# Designing a minibinder for a DUF3850 protein

The target is a DUF3850 domain-containing protein from Bacillota.

Target sequence: MKVHHLKIKQVFFLAKLQGVKPFEIRKNDRDFQIGDMLVLHELDDYEKETGRTITQVINYVFEESEYLQKGYVIISGEMIGMQLSKD

Starting binder: QLIAEKERERLLKQSKAVPEAIIAAGGGSEDEETKEAKIILDVLEKIAKKKNNAKGDHVLRMFSKYFSSLQ

The two are predicted to dock like this:
């Protein structure tokens, strides 16, 4: 099991908290596998980490070259935790 | 589970509209939202050209759910 740390813009972070964006489209520059963890770090408008995170377990990996351009992967996961900053 | 052909055509049409609008508004921009929209649109066009199958339909449902929420 690997842990992948990714950065995500605030608008998409909020969409994930609301459960409406179940996927990530990323460069396939690491070995994403089912059962790995994603830790998504929220970025503010200045591309700085806010300290808020969402943790997901990958349950779907899509790398079909007939559909998806080379070098990219579509991944989705089940949210298992979050660290939300105090407001 | 495969999506019925009429429903599949509806979801494809619906799912393309938002990425097309994002690309048009971006004016050739290289930002992450525009890059994602182009990738999604390319996937949707390839799904539309092939007979329905479980892999394509799963991805179509994910995109359709997301884009319908952005209304």
């Amino acid at each position: 099991m690997k842990v992948h740390h990714l950065k995500i813009k605030q608008v998409f972070f909020l969409a994930k908290l609301q459960g409406v964006k179940p996927f990530e489209i990323r460069k396939n520059d690491r070995d994403f596998q089912i059962g790995d963890m994603l830790v998504l770090h929220e970025l503010d408008d200045y591309e700085k980490e806010t300290g808020r995170t969402i943790t997901q377990v990958i349950n779907y990996v899509f790398e079909e070259s007939e559909y998806l351009q080379k070098g990219y992967v579509i991944i989705s996961g089940e949210m298992i935790g979050m660290q939300l900053s105090k407001d | 589970q495969l999506i019925a052909e009429k429903e599949r055509e509806r979801l494809l049409k619906q799912s393309k509209a938002v990425p097309e609008a994002i690309i048009a508004a971006g004016g050739g921009s290289e930002d992450e939202e525009t890059k994602e929209a182009k990738i999604i649109l390319d996937v949707l066009e390839k799904i539309a050209k092939k007979k329905n199958n479980a892999k394509g339909d799963h991805v179509l449902r994910m995109f359709s759910k997301y884009f319908s929420s952005l209304q």

Every structure and binding outcome here comes from computation rather than experiment.

## 1. I39->P, K55->G, F63->V

Are these binder substitutions predicted to strengthen or weaken the complex?

Result: They weaken it, so the starting binder remains the working design. P39 loses target Y72 and only grazes I25. G55 trades a salt bridge with target E64 for a backbone hydrogen bond to Y60, while V63 keeps target F23 but loses I74. Proline and glycine may also unsettle their helices.

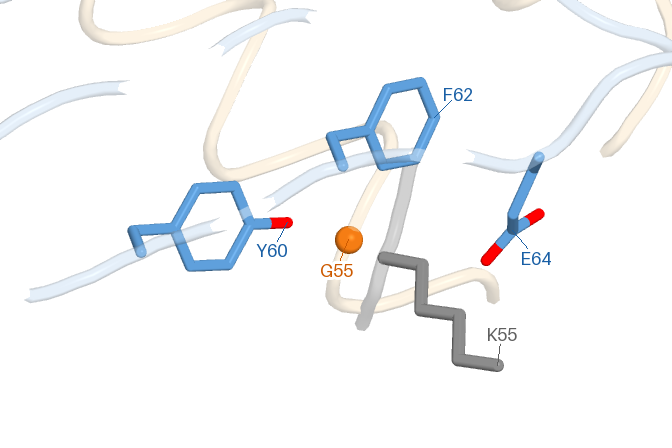
K55->G near target Y60, F62 and E64, with the old side chain gray, the new one orange and target residues blue. These views use one predicted model apiece and draw its polar contacts as dashes; the description keeps to bonds found in a majority of the models.

## 2. E36->L, Y66->W

How do these substitutions affect the computed favourability of binding?

Result: It goes down. In helix 2, L36 gives up the salt bridge to target K21 and rests against I25. In helix 3, W66 adds target F12 and V20 to the tyrosine's contacts, but binder I39 and I40 lose some packing. Either substitution could be responsible.

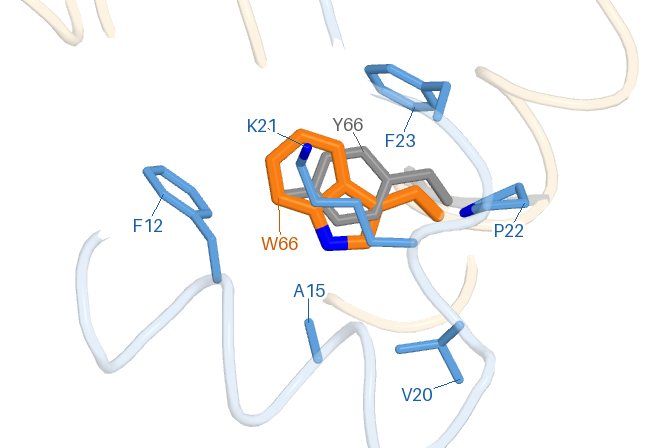
Y66->W with target F12, V20, K21 and F23.

## 3. G56->A

In which direction is this substitution predicted to shift affinity?

Result: Upward, and this mutant becomes the working design. Glycine makes no lasting contact, whereas alanine's methyl group meets target Y67. Neighbouring binder K55 gains target F62 and a backbone hydrogen bond to Y60. Alanine probably both fills a small gap and steadies helix 3.

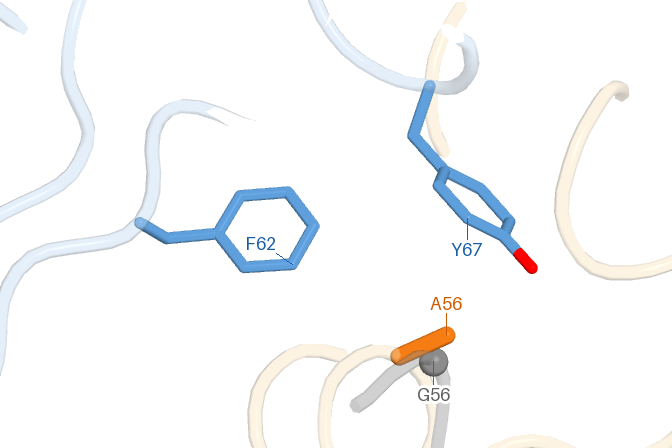
G56->A beside target F62 and Y67.

## 4. I39->K

Is the modelled binder improved by this substitution?

Result: It appears not; little changes, and I39 stays. Lysine loses target Y72 but still lies against I25, presumably using its long hydrocarbon stem in place of isoleucine.

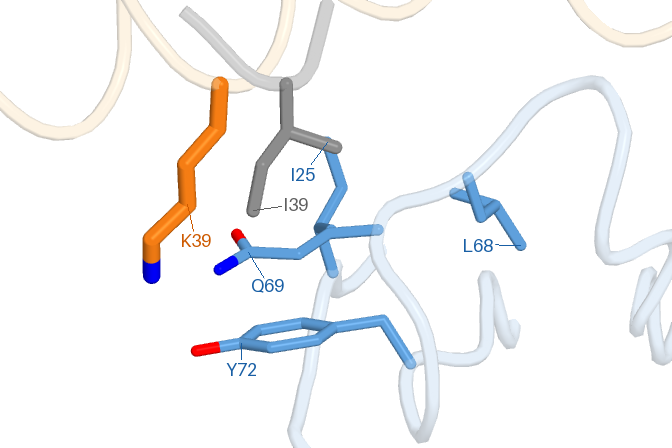
I39->K with target I25, L68, Q69 and Y72.

## 5. K46->L, F63->E

Should we expect this pair to strengthen or weaken the complex?

Result: It is predicted to weaken it greatly, and no reliable bound arrangement emerges. In the working design, K46 lies against target Y67, and F63 against target F23 and I25. Burying a charge on that hydrophobic patch is a plausible cause, though K46->L is not tested separately.

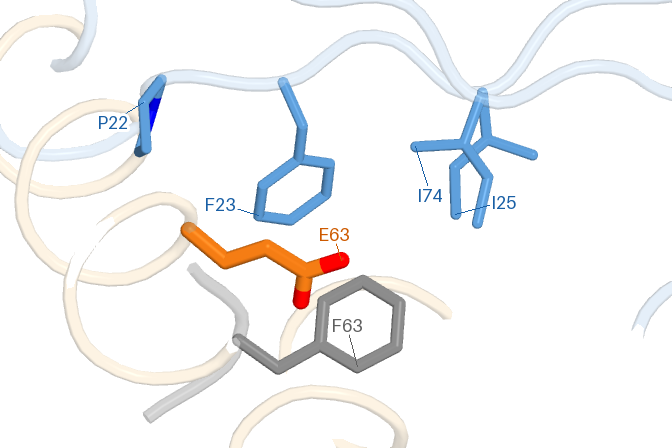
F63->E laid onto the earlier design's pose, with target P22, F23, I25 and I74.

## 6. A56->Y

What happens to the computed favourability of binding?

Result: It goes down. Tyrosine keeps alanine's contact with target Y67 and adds F62, so the contacts alone do not explain the decline. Since alanine outperforms both glycine and tyrosine, the space probably suits a small side chain.

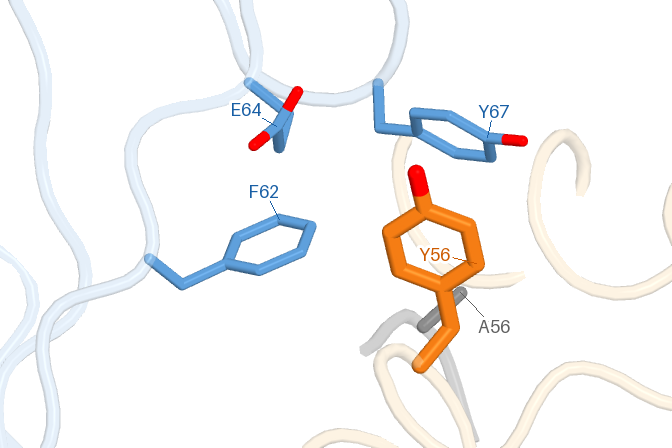
A56->Y among target F62, E64 and Y67.

## 7. S68->A

Which way does predicted affinity move?

Result: Neither way to speak of, and S68 stays. Neither serine nor alanine makes sustained contact with the target from this helix 3 position.

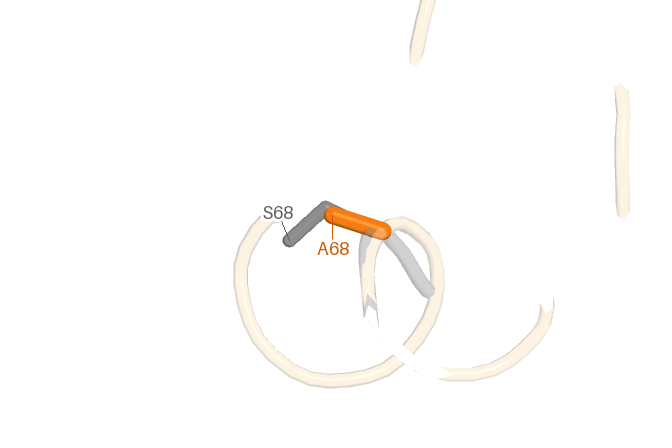
S68->A, with no target residue close enough to draw.

## 8. E36->D

Does this substitution improve the binder in the model?

Result: It appears not; binding is about the same, and E36 stays. The shorter aspartate loses the salt bridge to target K21 and just brushes I25. That bridge therefore seems dispensable in this design.

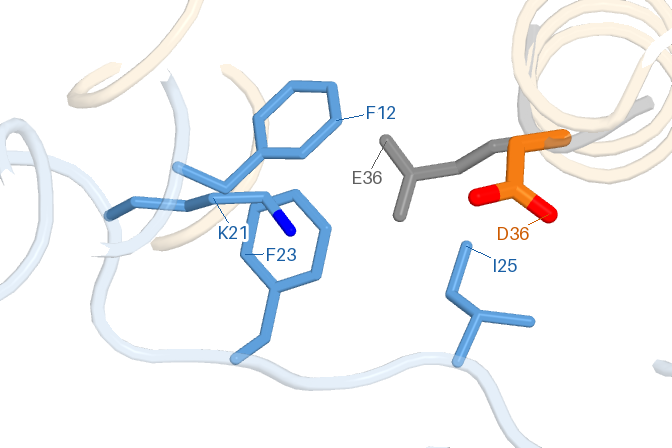
E36->D with target F12, K21, F23 and I25.

## 9. N52->P, F63->W, K65->V

Is the modelled complex stronger or weaker with these substitutions?

Result: Stronger, and all three enter the working design. W63 keeps target F23 and exchanges I25 for I74. V65 gives up lysine's hydrogen bond to the backbone of target G19, and loop position 52 stays clear of the target. The larger ring may fill the hydrophobic patch better and proline may stiffen the loop, but their effects are not separated.

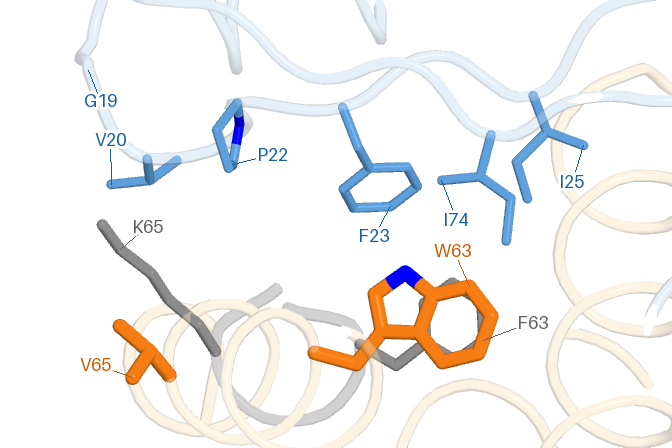
F63->W and K65->V with target G19, F23, I25 and I74.

## 10. E33->D, D57->S, Y66->W

How is the predicted favourability of binding affected?

Result: It falls sharply. D33 keeps target F12 but loses V11, and position 57 remains out of contact. W66 adds target P22 and a hydrogen bond to the V20 backbone, while binder S69 loses V20. These modest shifts do not readily explain so large a drop.

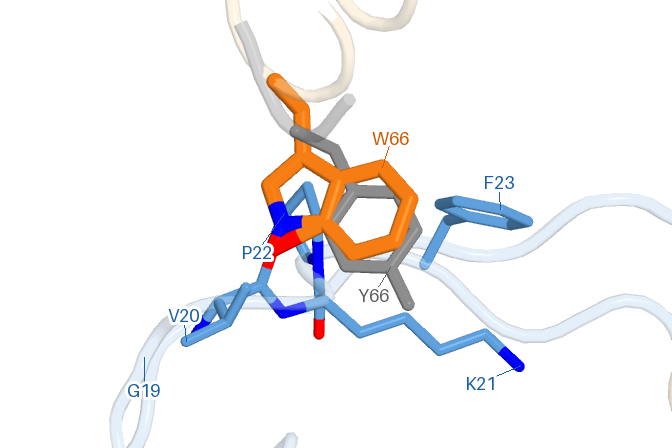
Y66->W beside target G19, V20, K21, P22 and F23.

## 11. I3->L, E32->D

In which direction would you expect affinity to shift?

Result: Upward, the prediction says, and both substitutions join the working design. D32 keeps glutamate's contacts with target K9 and F12 and adds a salt bridge to K9. Position 3 has no lasting target contact before or after. The new charge pair is the likelier explanation, although neither substitution is tried alone.

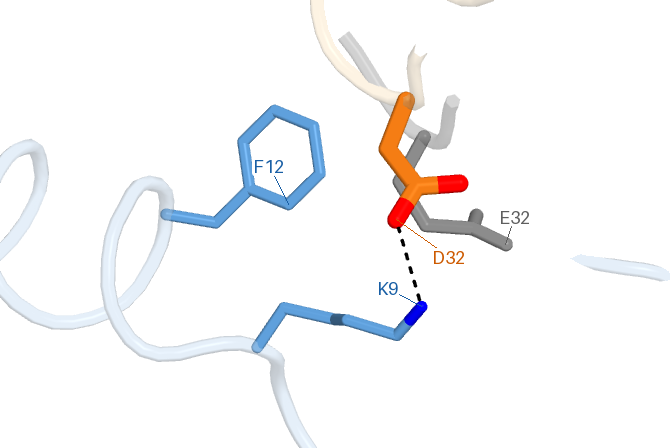
E32->D beside target K9 and F12.

## 12. I40->Y, K55->P

Is the binder predicted to improve with this pair?

Result: It appears not; binding worsens. Y40 touches target F23 and I25, as isoleucine does. P55 keeps target Y60 and F62 but loses the salt bridge to E64. Binder D32, E33 and E36 also lose contacts around target V11 and F12, perhaps because the bulkier tyrosine nudges helix 2.

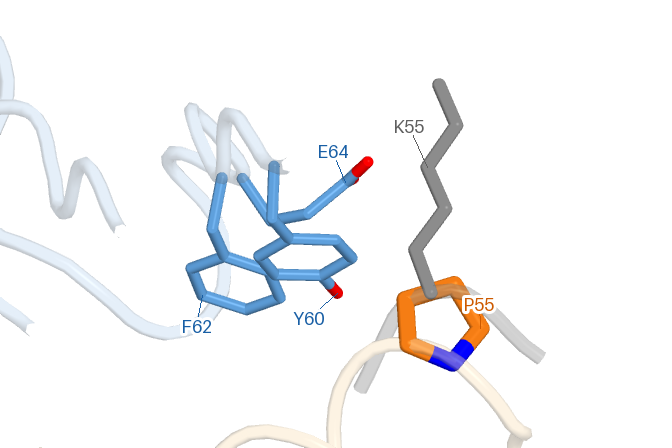
K55->P with target Y60, F62 and E64.

## 13. E33->L, E36->D, I39->V

Do these helix 2 substitutions strengthen or weaken the computed complex?

Result: They weaken it greatly. L33 leaves target V11 for F12, A15 and K21. D36 holds the salt bridge to target K21, and V39 still meets I25. However, the binder shifts, separating its K55, A56 and H58 from target F62, Y67 and Y60, respectively. New contacts in one place may come at the expense of the fit elsewhere.

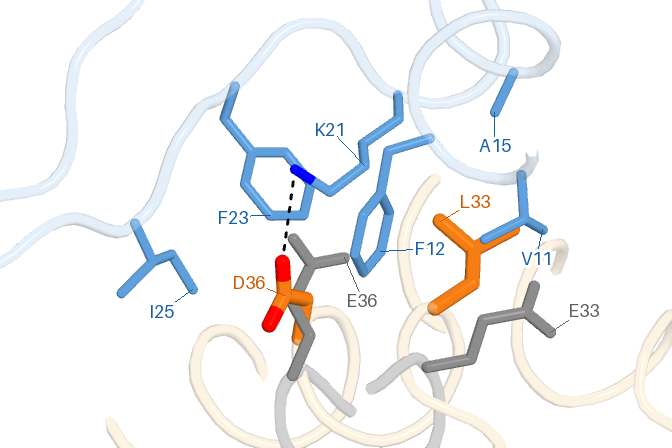
E33->L and E36->D with target V11, F12, A15, K21, F23 and I25.

## 14. D32->M, I40->T, H58->A

What do these substitutions do to the modelled favourability of binding?

Result: It drops steeply, leaving no dependable pose. Methionine cannot form D32's salt bridge to target K9. Threonine puts a polar group where I40 meets target F23 and I25, and alanine removes the ring that rests on target Y60. Any of these could contribute.

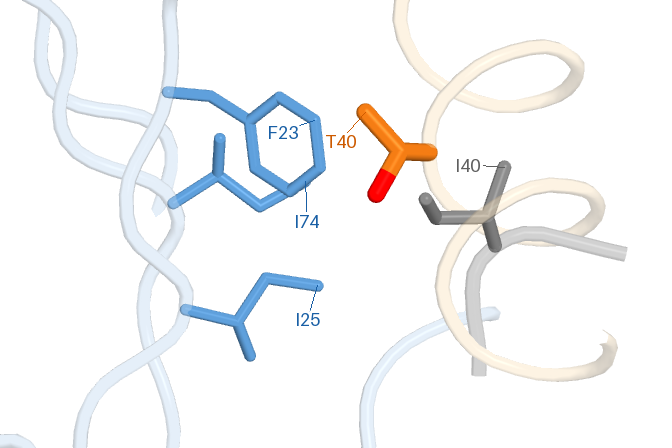
I40->T with target F23, I25 and I74.

## 15. I39->A, I40->A

Where does predicted affinity go with these alanines?

Result: Far downward. Both isoleucines sit against target I25, and I40 also meets F23, whereas the alanines only skim I25. Given that lysine is tolerated at 39, the likely problem is lost hydrocarbon bulk across the pair.

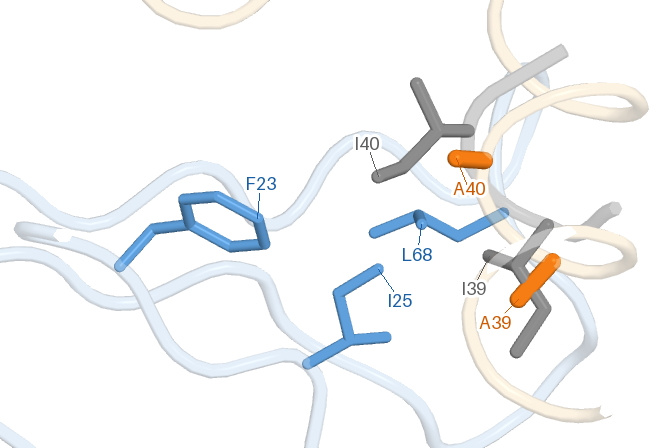
I39->A and I40->A with target F23, I25 and L68.

## 16. E33->Q, W63->Y

Do these substitutions improve the binder, according to the prediction?

Result: It appears not; binding worsens greatly. Q33 loses its charge and moves from target V11 to F12. Y63 keeps target F23 but loses I74, and its hydroxyl may suit that hydrophobic surface poorly. The two effects cannot be separated here.

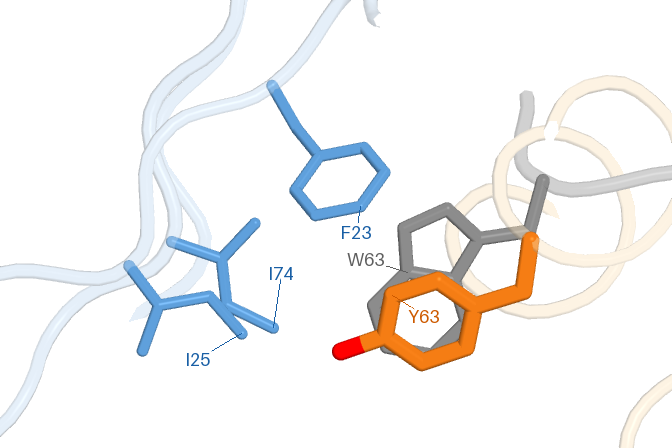
W63->Y with target F23, I25 and I74.

## What the target wants

The best design is mutant 11, carrying I3->L, E32->D, N52->P, G56->A, F63->W and K65->V. It is predicted to bind far better than the starting binder, with a confidently modelled interface.

Final binder: QLLAEKERERLLKQSKAVPEAIIAAGGGSEDDETKEAKIILDVLEKIAKKKPNAKADHVLRMWSVYFSSLQ

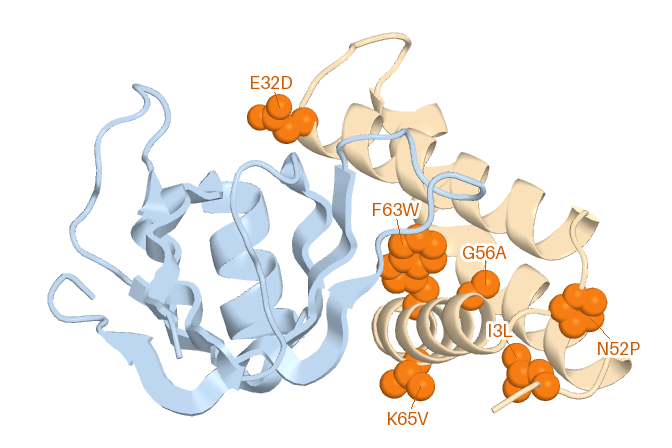
The final complex, with the target pale blue, the binder pale orange and side chains that differ from the start as orange spheres.

The predictions favor hydrophobic cover for target F23, I25 and I74: isoleucine at binder 40, tryptophan at 63, and a substantial side chain at 39. Binder M62 and Y66 extend that cover around target P22 and F23. Target Y67 is met by binder V43, K46, I47, K50 and a small alanine at 56, the only substitution that helps on its own.

At the edges, the favored design pairs binder D32 and E36 with target K9 and K21, and binder K55 with target E64, though the K21 bridge seems optional. Binder H58 and V59 rest on target Y60 and F62.

The predictions argue against a bulky ring at binder 56 and against trimming both 39 and 40 to alanine. On the weaker evidence of combined substitutions, they also disfavor small or polar residues at 63, tryptophan at 66, and replacing E33, I40 or K55.